Scientist: The target is a LexA repressor DNA-binding domain-containing protein from Hyphomicrobiales: MSQKSGTARPTGSHRFTQKQGQYLAFIHVYAHMFHQPPAEADMQRHFRVSPPSVHQMVLGLERDGLISRLPGVARSIAILVPPDELPILEWLNIDPS

The starting binder is a nanobody: QVQLVESGGGLVQPGGSLRLSCAASGFTLDGYNVLYVGWFRQAPGQGLEAVAAIISSSGTAYYADSVKGRFTISRDNSKNTLYLQMNSLRAEDTAVYYCAAVRRSSSTGRRYKTYWGQGTLVTVSS

Structure prediction before any mutation:
């Protein structure tokens, strides 16, 4: 089995839950906006979850090889999943209709 | 046709306030294909700087560190208009301010297209 066939492999080889995928998508969109990664507080605000919940998610993403980060350094998250493999950031229920 | 039209710029003294408006047409600011909407600025001889943005899926606002606590972005979906309230203005806030919307360009992928307004000049000078 060879990856020499001029393909974009191993794209799509990263496994992550739907919830993990939404965090990765948010990190990507935030970095597109501000040219730097989000802080954990930005994720707390977006997902409307507690600081410990965000921190445990960040640790899980790191453990699963989906991000890198420098412990104790704010805004040091780097996504290790190619952008083409990230899910679309889903609509939260905020429609004022 | 997608349009963004800014207004509200002008000359103001340090410590003063201005409110910028951006009227959108041809799409809705809270549409499903809109990733975020925001304000950017460019001072003379400098690159483009993100000032504030709203992520459309959550409605949550984010700010550059340089403007936190002084500027407030808001969106009025009934008027399809984005606002930037600028308080405690400083000389370093002098720039052309642009409204922008970042939309997914197609259902085929992760490509984005940025739509820009024409810009509105804010000058902070005594």
């Amino acid at each position: 089995m060879s990856q020499k066939s001029g393909t974009a492999r191993p794209t799509g080889s990263h496994r992550f839950t739907q919830k993990q995928g939404q965090y990765l998508a948010f990190i990507h969109v935030y970095a597109h906006m501000f040219h730097q990664p989000p802080a954990e507080a930005d994720m707390q605000r977006h997902f409307r979850v507690s600081p410990p919940s965000v921190h445990q998610m960040v640790l899980g993403l790191e453990r699963d090889g989906l991000i890198s980060r420098l412990p104790g350094v704010a805004r040091s998250i780097a996504i290790l999943v190619p952008p083409d493999e990230l899910p679309i950031l889903e609509w939260l229920n905020i429609d004022p209709s | 046709q997608v349009q963004l039209v800014e207004s509200g710029g002008g000359l103001v003294q340090p410590g003063g306030s201005l409110r910028l408006s951006c009227a959108a047409s041809g799409f809705t600011l809270d549409g499903y294909n809109v990733l975020y909407v925001g304000w950017f600025r460019q001072a003379p001889g400098q690159g483009l700087e993100a000032v504030a943005a709203i992520i459309s899926s959550s409605g949550t606002a984010y700010y550059a560190d340089s403007v936190k606590g002084r500027f407030t972005i808001s969106r009025d979906n009934s008027k399809n208009t984005l606002y930037l309230q600028m308080n405690s203005l400083r000389a370093e806030d002098t720039a052309v301010y642009y409204c922008a919307a970042v939309r997914r360009s197609s259902s085929t992928g992760r490509r984005y297209k940025t739509y820009w307004g024409q810009g509105t000049l804010v000058t902070v000078s005594s």

All structures and binding changes here are computational predictions, not observations.

The first step is Ser58Tyr in CDR2, numbering sequentially along each chain. The serine hydrogen-bonds to target His46. Could you help me understand the effect on how well the binder recognises the target?

Colleague: Predicted recognition suffers, so the starting design remains the parent sequence. No reliable pose emerges. Tyrosine may be too large to reproduce the serine's hydrogen bond.

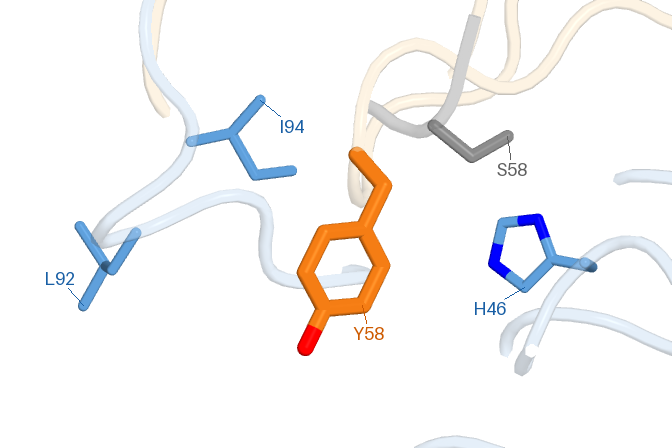
Ser58Tyr is shown near target His46, Leu92 and Ile94, with the old side chain gray, the new one orange and target residues blue. Each close-up shows one of several predicted models, with close polar atoms joined by dashes; the discussion ignores those that don't recur across predictions.

Scientist: Does Asp30Phe + Ser58Tyr disrupt association? Binder Asp30, in CDR1, only grazes target Trp91, while Ser58 has that bond to target His46.

Colleague: Yes, association is predicted to weaken, and neither edit is kept. The binder's placement is again uncertain. Ser58Tyr is unfavorable alone, so I cannot say what the phenylalanine contributes.

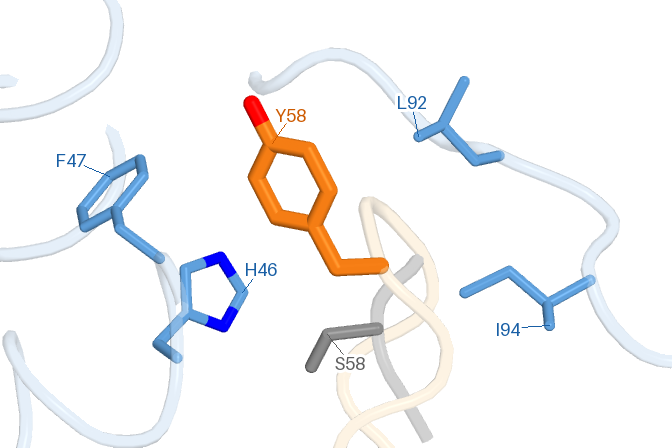
Ser58Tyr is shown with target His46, Phe47, Leu92 and Ile94.

Scientist: Will Ser58Leu, replacing the same partner of target His46, let the binder engage more strongly?

Colleague: No, less strongly in the prediction, so serine stays. There is no dependable pose, but both leucine and tyrosine are bulkier than serine, which suggests this site prefers a small polar side chain.

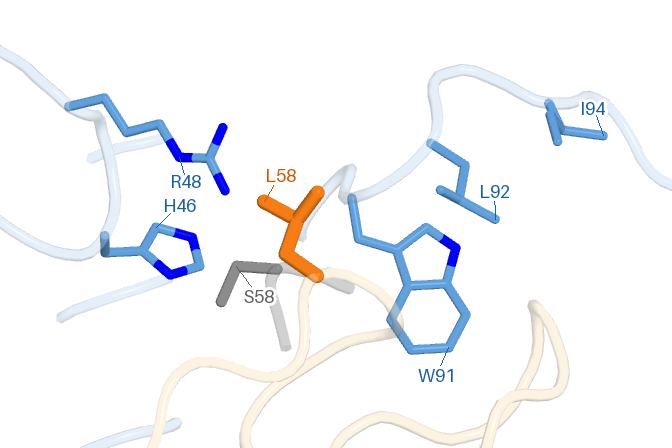
Ser58Leu is shown with target His46, Arg48, Trp91, Leu92 and Ile94.

Scientist: How does Ser56Asn + Thr114Glu affect recognition? Ser56 in CDR2 rests against target Trp91, and Thr114 in CDR3 has no consistent contact.

Colleague: Predicted recognition improves, and both edits enter the parent sequence. Asn56 still rests against target Trp91, while Glu114 brushes target His32. The amide may cover the tryptophan better, or the longer glutamate may offer the histidine a polar partner, but their contributions cannot be separated.

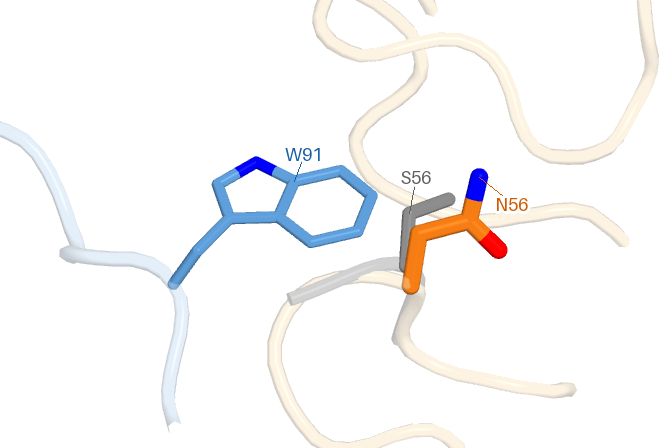
Ser56Asn is shown beside target Trp91.

Scientist: Does Leu35Val in CDR1 disrupt association? The leucine touches target Val29 in the starting design but has no stable contact in the parent sequence.

Colleague: No, predicted association is greatly promoted, and the edit is carried forward. Val35 sits against target Val29. Both side chains are hydrophobic, so the gain probably comes from shape, with the shorter, beta-branched valine fitting more neatly against the target helix than leucine.

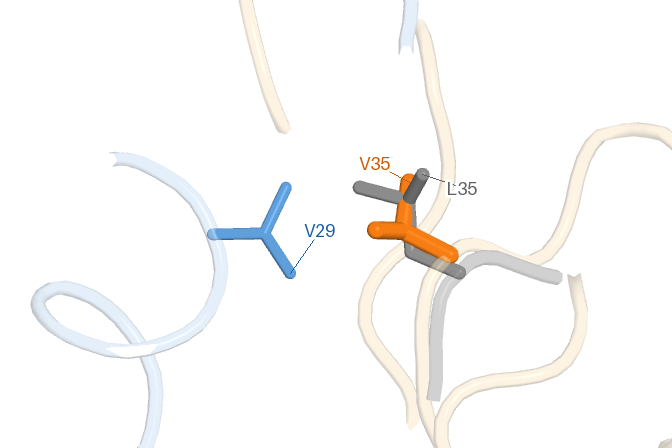
Leu35Val is shown beside target Val29.

Scientist: Will Tyr62Leu + Val102Ser strengthen engagement? Tyr62 in CDR2 contacts target Phe26, Tyr30, Met33, Phe34 and Asp42, and hydrogen-bonds to the backbone of target Asp42 and His46. Val102 in CDR3 touches target His32.

Colleague: No, modelled engagement is weaker, and the pair is dropped. Leu62 retains only the aromatic neighbours and lacks a hydroxyl for those bonds. Ser102 loses hold of target His32, and binder Tyr36 loses its hydrogen bond to it. New contacts elsewhere, including a salt bridge from binder Asp65 to target Arg75, apparently do not compensate. Either edit could be responsible.

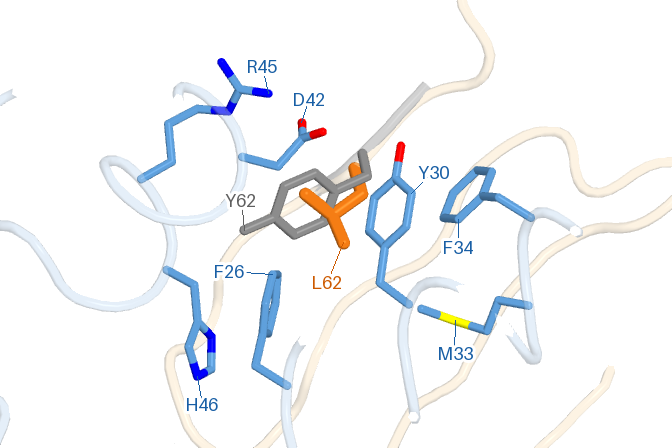
Tyr62Leu is shown with target Phe26, Tyr30, Met33, Phe34, Asp42, Arg45 and His46.

Scientist: What does Arg104Tyr do to recognition? This CDR3 arginine lies against target Ile88.

Colleague: Recognition is predicted to improve, so Tyr104 joins the parent sequence. It keeps the contact with target Ile88 and hydrogen-bonds to the backbone of target Leu89. Binder Gly109 also gains a backbone bond with target Leu86, and binder Tyr112 a hydrogen bond to target His28. A ring tipped with a hydroxyl plausibly suits a loop offering both hydrophobic side chains and accessible backbone.

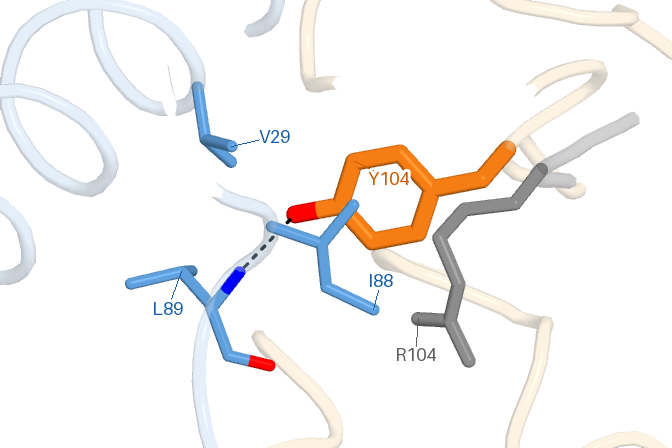
Arg104Tyr is shown with target Val29, Ile88 and Leu89.

Scientist: Does Thr60Ile disrupt association? The threonine, in CDR2, leans on target Arg45.

Colleague: No, predicted association is essentially unaffected, and the parent sequence stands. Isoleucine leans on the same arginine, suggesting the threonine hydroxyl is dispensable. The bond from binder Tyr112 to target His28 disappears without an evident net cost.

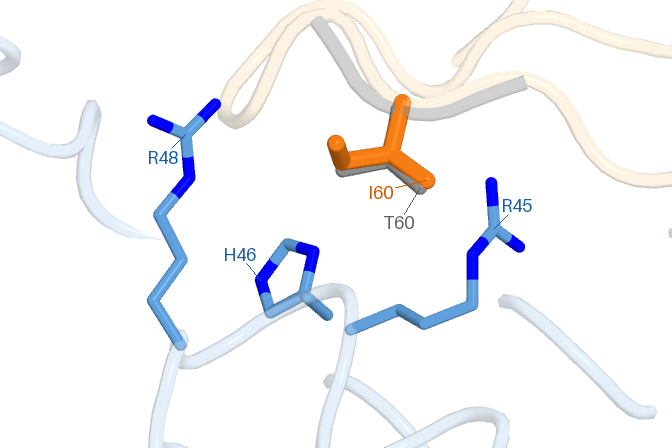
Thr60Ile is shown with target Arg45, His46 and Arg48.

Scientist: Will Tyr36Gly let the binder engage more strongly? This CDR1 tyrosine hydrogen-bonds to target His32 and presses against both it and target Met33.

Colleague: No, far less strongly by the prediction, so tyrosine stays. Glycine scarcely reaches target Met33, and binder Ala53 and Ile55 trade their contacts with that methionine for others. Removing the ring probably leaves a gap that rearrangement cannot fill, and glycine may also loosen the local fold.

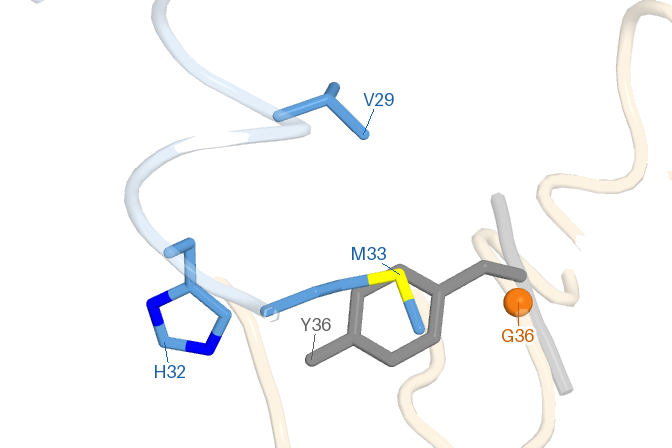
Tyr36Gly is shown with target Val29, His32 and Met33.

Scientist: I wonder how Ser57Lys affects recognition. This CDR2 serine touches target Trp91 and shares a backbone-to-backbone hydrogen bond with target Leu92.

Colleague: Computed recognition suffers, and the edit is discarded. Lysine still touches target Trp91, but the backbone bond goes, as does one between binder Tyr32 and target Trp91. The long side chain may keep the target loop from approaching closely.

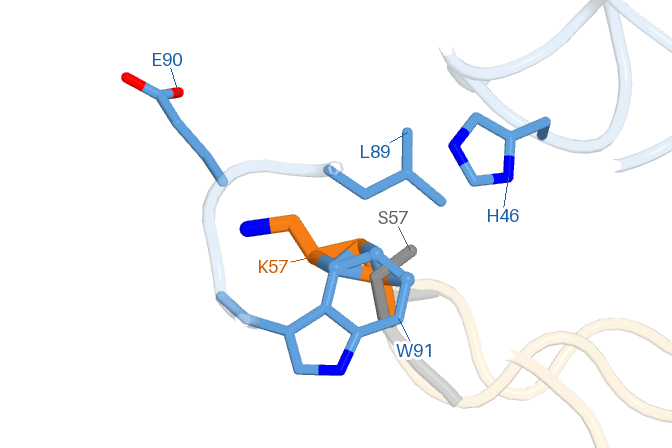
Ser57Lys is shown with target His46, Leu89, Glu90 and Trp91.

Scientist: Does Ser57Ala + Ala61Trp disrupt association? Ser57 has those contacts with target Trp91 and Leu92, and Ala61, also in CDR2, makes a backbone hydrogen bond to target Arg45.

Colleague: Yes, predicted association is severely disrupted, and neither edit is retained. Without a trustworthy pose, contacts cannot explain it. Tryptophan might crowd the target arginine, but losing the serine could matter too.

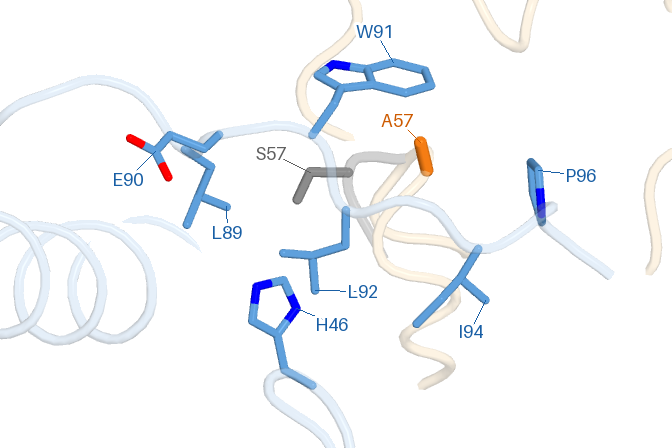
Ser57Ala is shown with the variant laid onto the earlier design's pose, near target His46, Trp91, Leu92 and neighbours.

Scientist: Will Ala61Glu alone strengthen engagement, given the alanine's backbone bond to target Arg45?

Colleague: No, engagement is expected to be far weaker, so alanine stays. Despite its opposite charge, glutamate makes no lasting contact with the arginine. Binder Tyr62 also loses its contact with target Arg45 and its bond to target His46. This position seems to depend on close backbone approach, which a larger side chain may hinder.

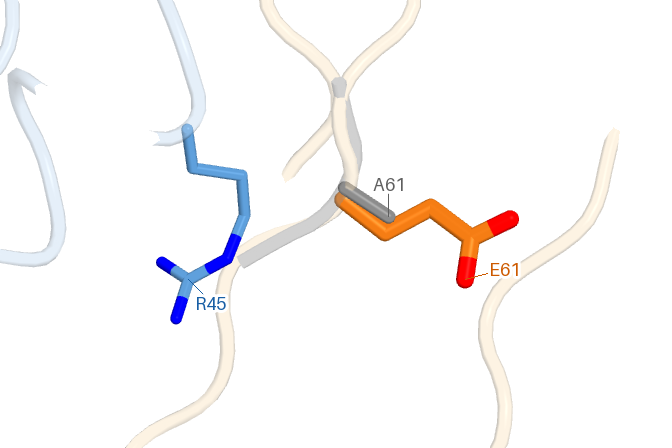
Ala61Glu is shown beside target Arg45.

Scientist: What is the effect of Val102Gly on recognition? The valine sits against target His32.

Colleague: Predicted recognition suffers greatly, so valine is kept. The variant has no convincing pose. Glycine removes the packing surface and may make CDR3 more flexible. A need for that surface would also fit the earlier step containing Val102Ser.

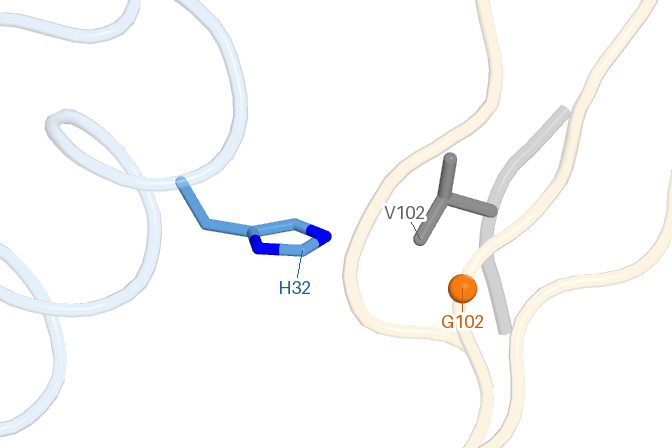
Val102Gly is shown beside target His32.

Scientist: Does Tyr32Lys in CDR1 disrupt association? The tyrosine lies against target Trp91 and makes a backbone hydrogen bond to it.

Colleague: No, modelled association is about the same, and the parent sequence is unchanged. Lysine preserves both interactions. The backbone bond needs no ring, and lysine's hydrocarbon stretch can probably supply the packing.

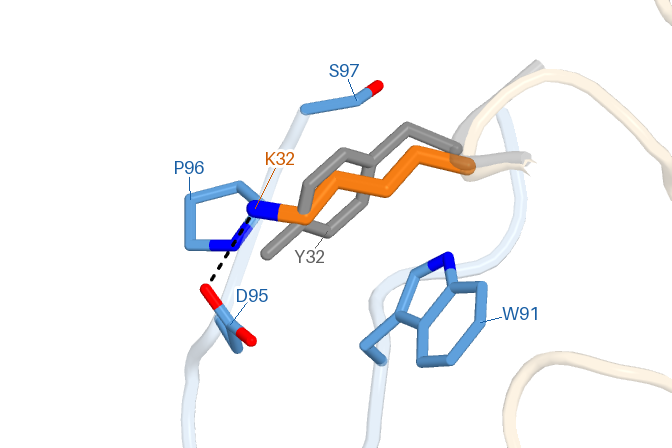
Tyr32Lys is shown with target Trp91, Asp95, Pro96 and Ser97.

Scientist: Will Ile54Phe + Tyr104Asp let the binder engage more strongly? Ile54 in CDR2 has no persistent target contact, while Tyr104 touches target Ile88 and bonds to the backbone of target Leu89.

Colleague: No, predicted engagement is much weaker, and both are dropped. Phe54 makes no regular contact either, and Asp104 only skims target Ile88. Binder Tyr32 and Gly109 lose their bonds to target Trp91 and Leu86, respectively. A short, charged side chain probably suits this hydrophobic patch poorly, though phenylalanine could also disturb the binder's own packing.

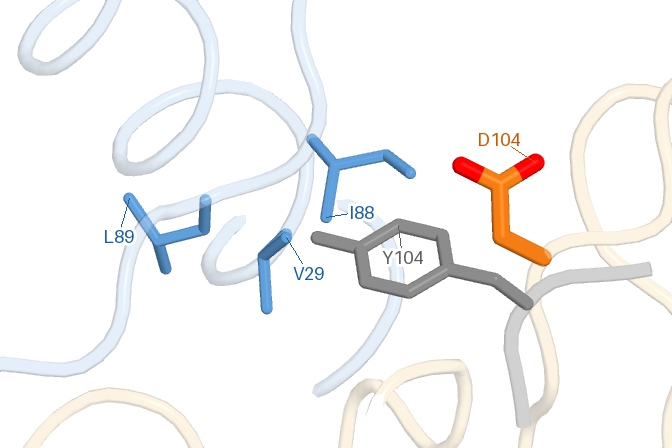
Tyr104Asp is shown with target Val29, Ile88 and Leu89.

Scientist: How does Gly31Met + Gly109Tyr affect recognition? Gly31 in CDR1 grazes target Trp91, and Gly109 in CDR3 hydrogen-bonds through its backbone to target His28 and Leu86.

Colleague: Predicted recognition looks essentially the same, so the pair is not adopted. Met31 remains at the fringe of target Trp91. Tyr109 loses both bonds, while binder Arg110 gains contact with target Leu86, which may offset the loss.

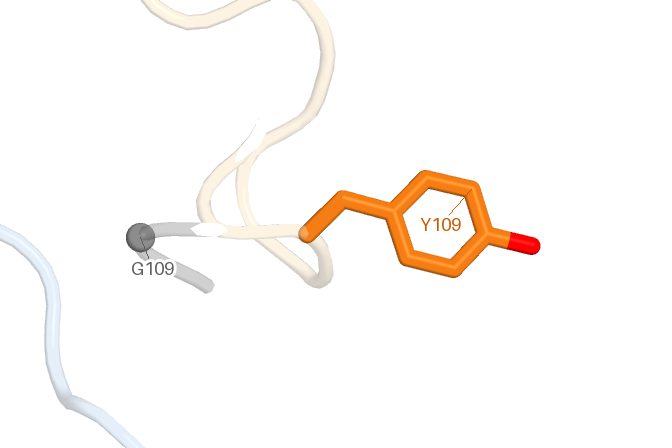
Gly109Tyr is shown with the old binder laid onto the new pose and no target residue close enough to draw.

Scientist: Which design is best overall?

Colleague: The one carrying Leu35Val + Ser56Asn + Arg104Tyr + Thr114Glu, which has a confidently modelled interface and is predicted to bind far better than the start: QVQLVESGGGLVQPGGSLRLSCAASGFTLDGYNVVYVGWFRQAPGQGLEAVAAIINSSGTAYYADSVKGRFTISRDNSKNTLYLQMNSLRAEDTAVYYCAAVRYSSSTGRRYKEYWGQGTLVTVSS

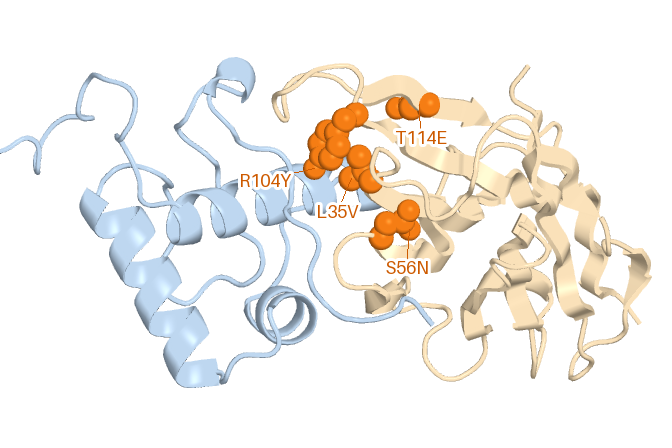
The whole final complex is shown with the target pale blue, the binder pale orange and side chains that differ from the start as orange spheres.

Scientist: What does this target want from a binder?

Colleague: The predictions favor close hydrophobic and aromatic packing on its helical face. That means a compact valine at binder position 35 against target Val29, and binder Tyr36 and Val102 around target His32, where binder Glu114 also hydrogen-bonds in the final model. Binder Tyr62 covers the patch around target Phe26, Tyr30 and Phe34 while bonding to nearby backbone.

Along the target loop from Leu86 to Leu92, they favor tyrosine at binder position 104, with binder Asn56 beside target Trp91. They also favor keeping binder Ser57, Ser58 and Ala61 small, probably to preserve their hydrogen bonds to target Leu92, His46 and Arg45, respectively. Binder positions 32 and 60 appear more tolerant.

For predicted binding, avoid enlarging those small CDR2 residues, reducing binder Tyr36 or Val102 to glycine, or adding a charge merely because an opposite one lies nearby.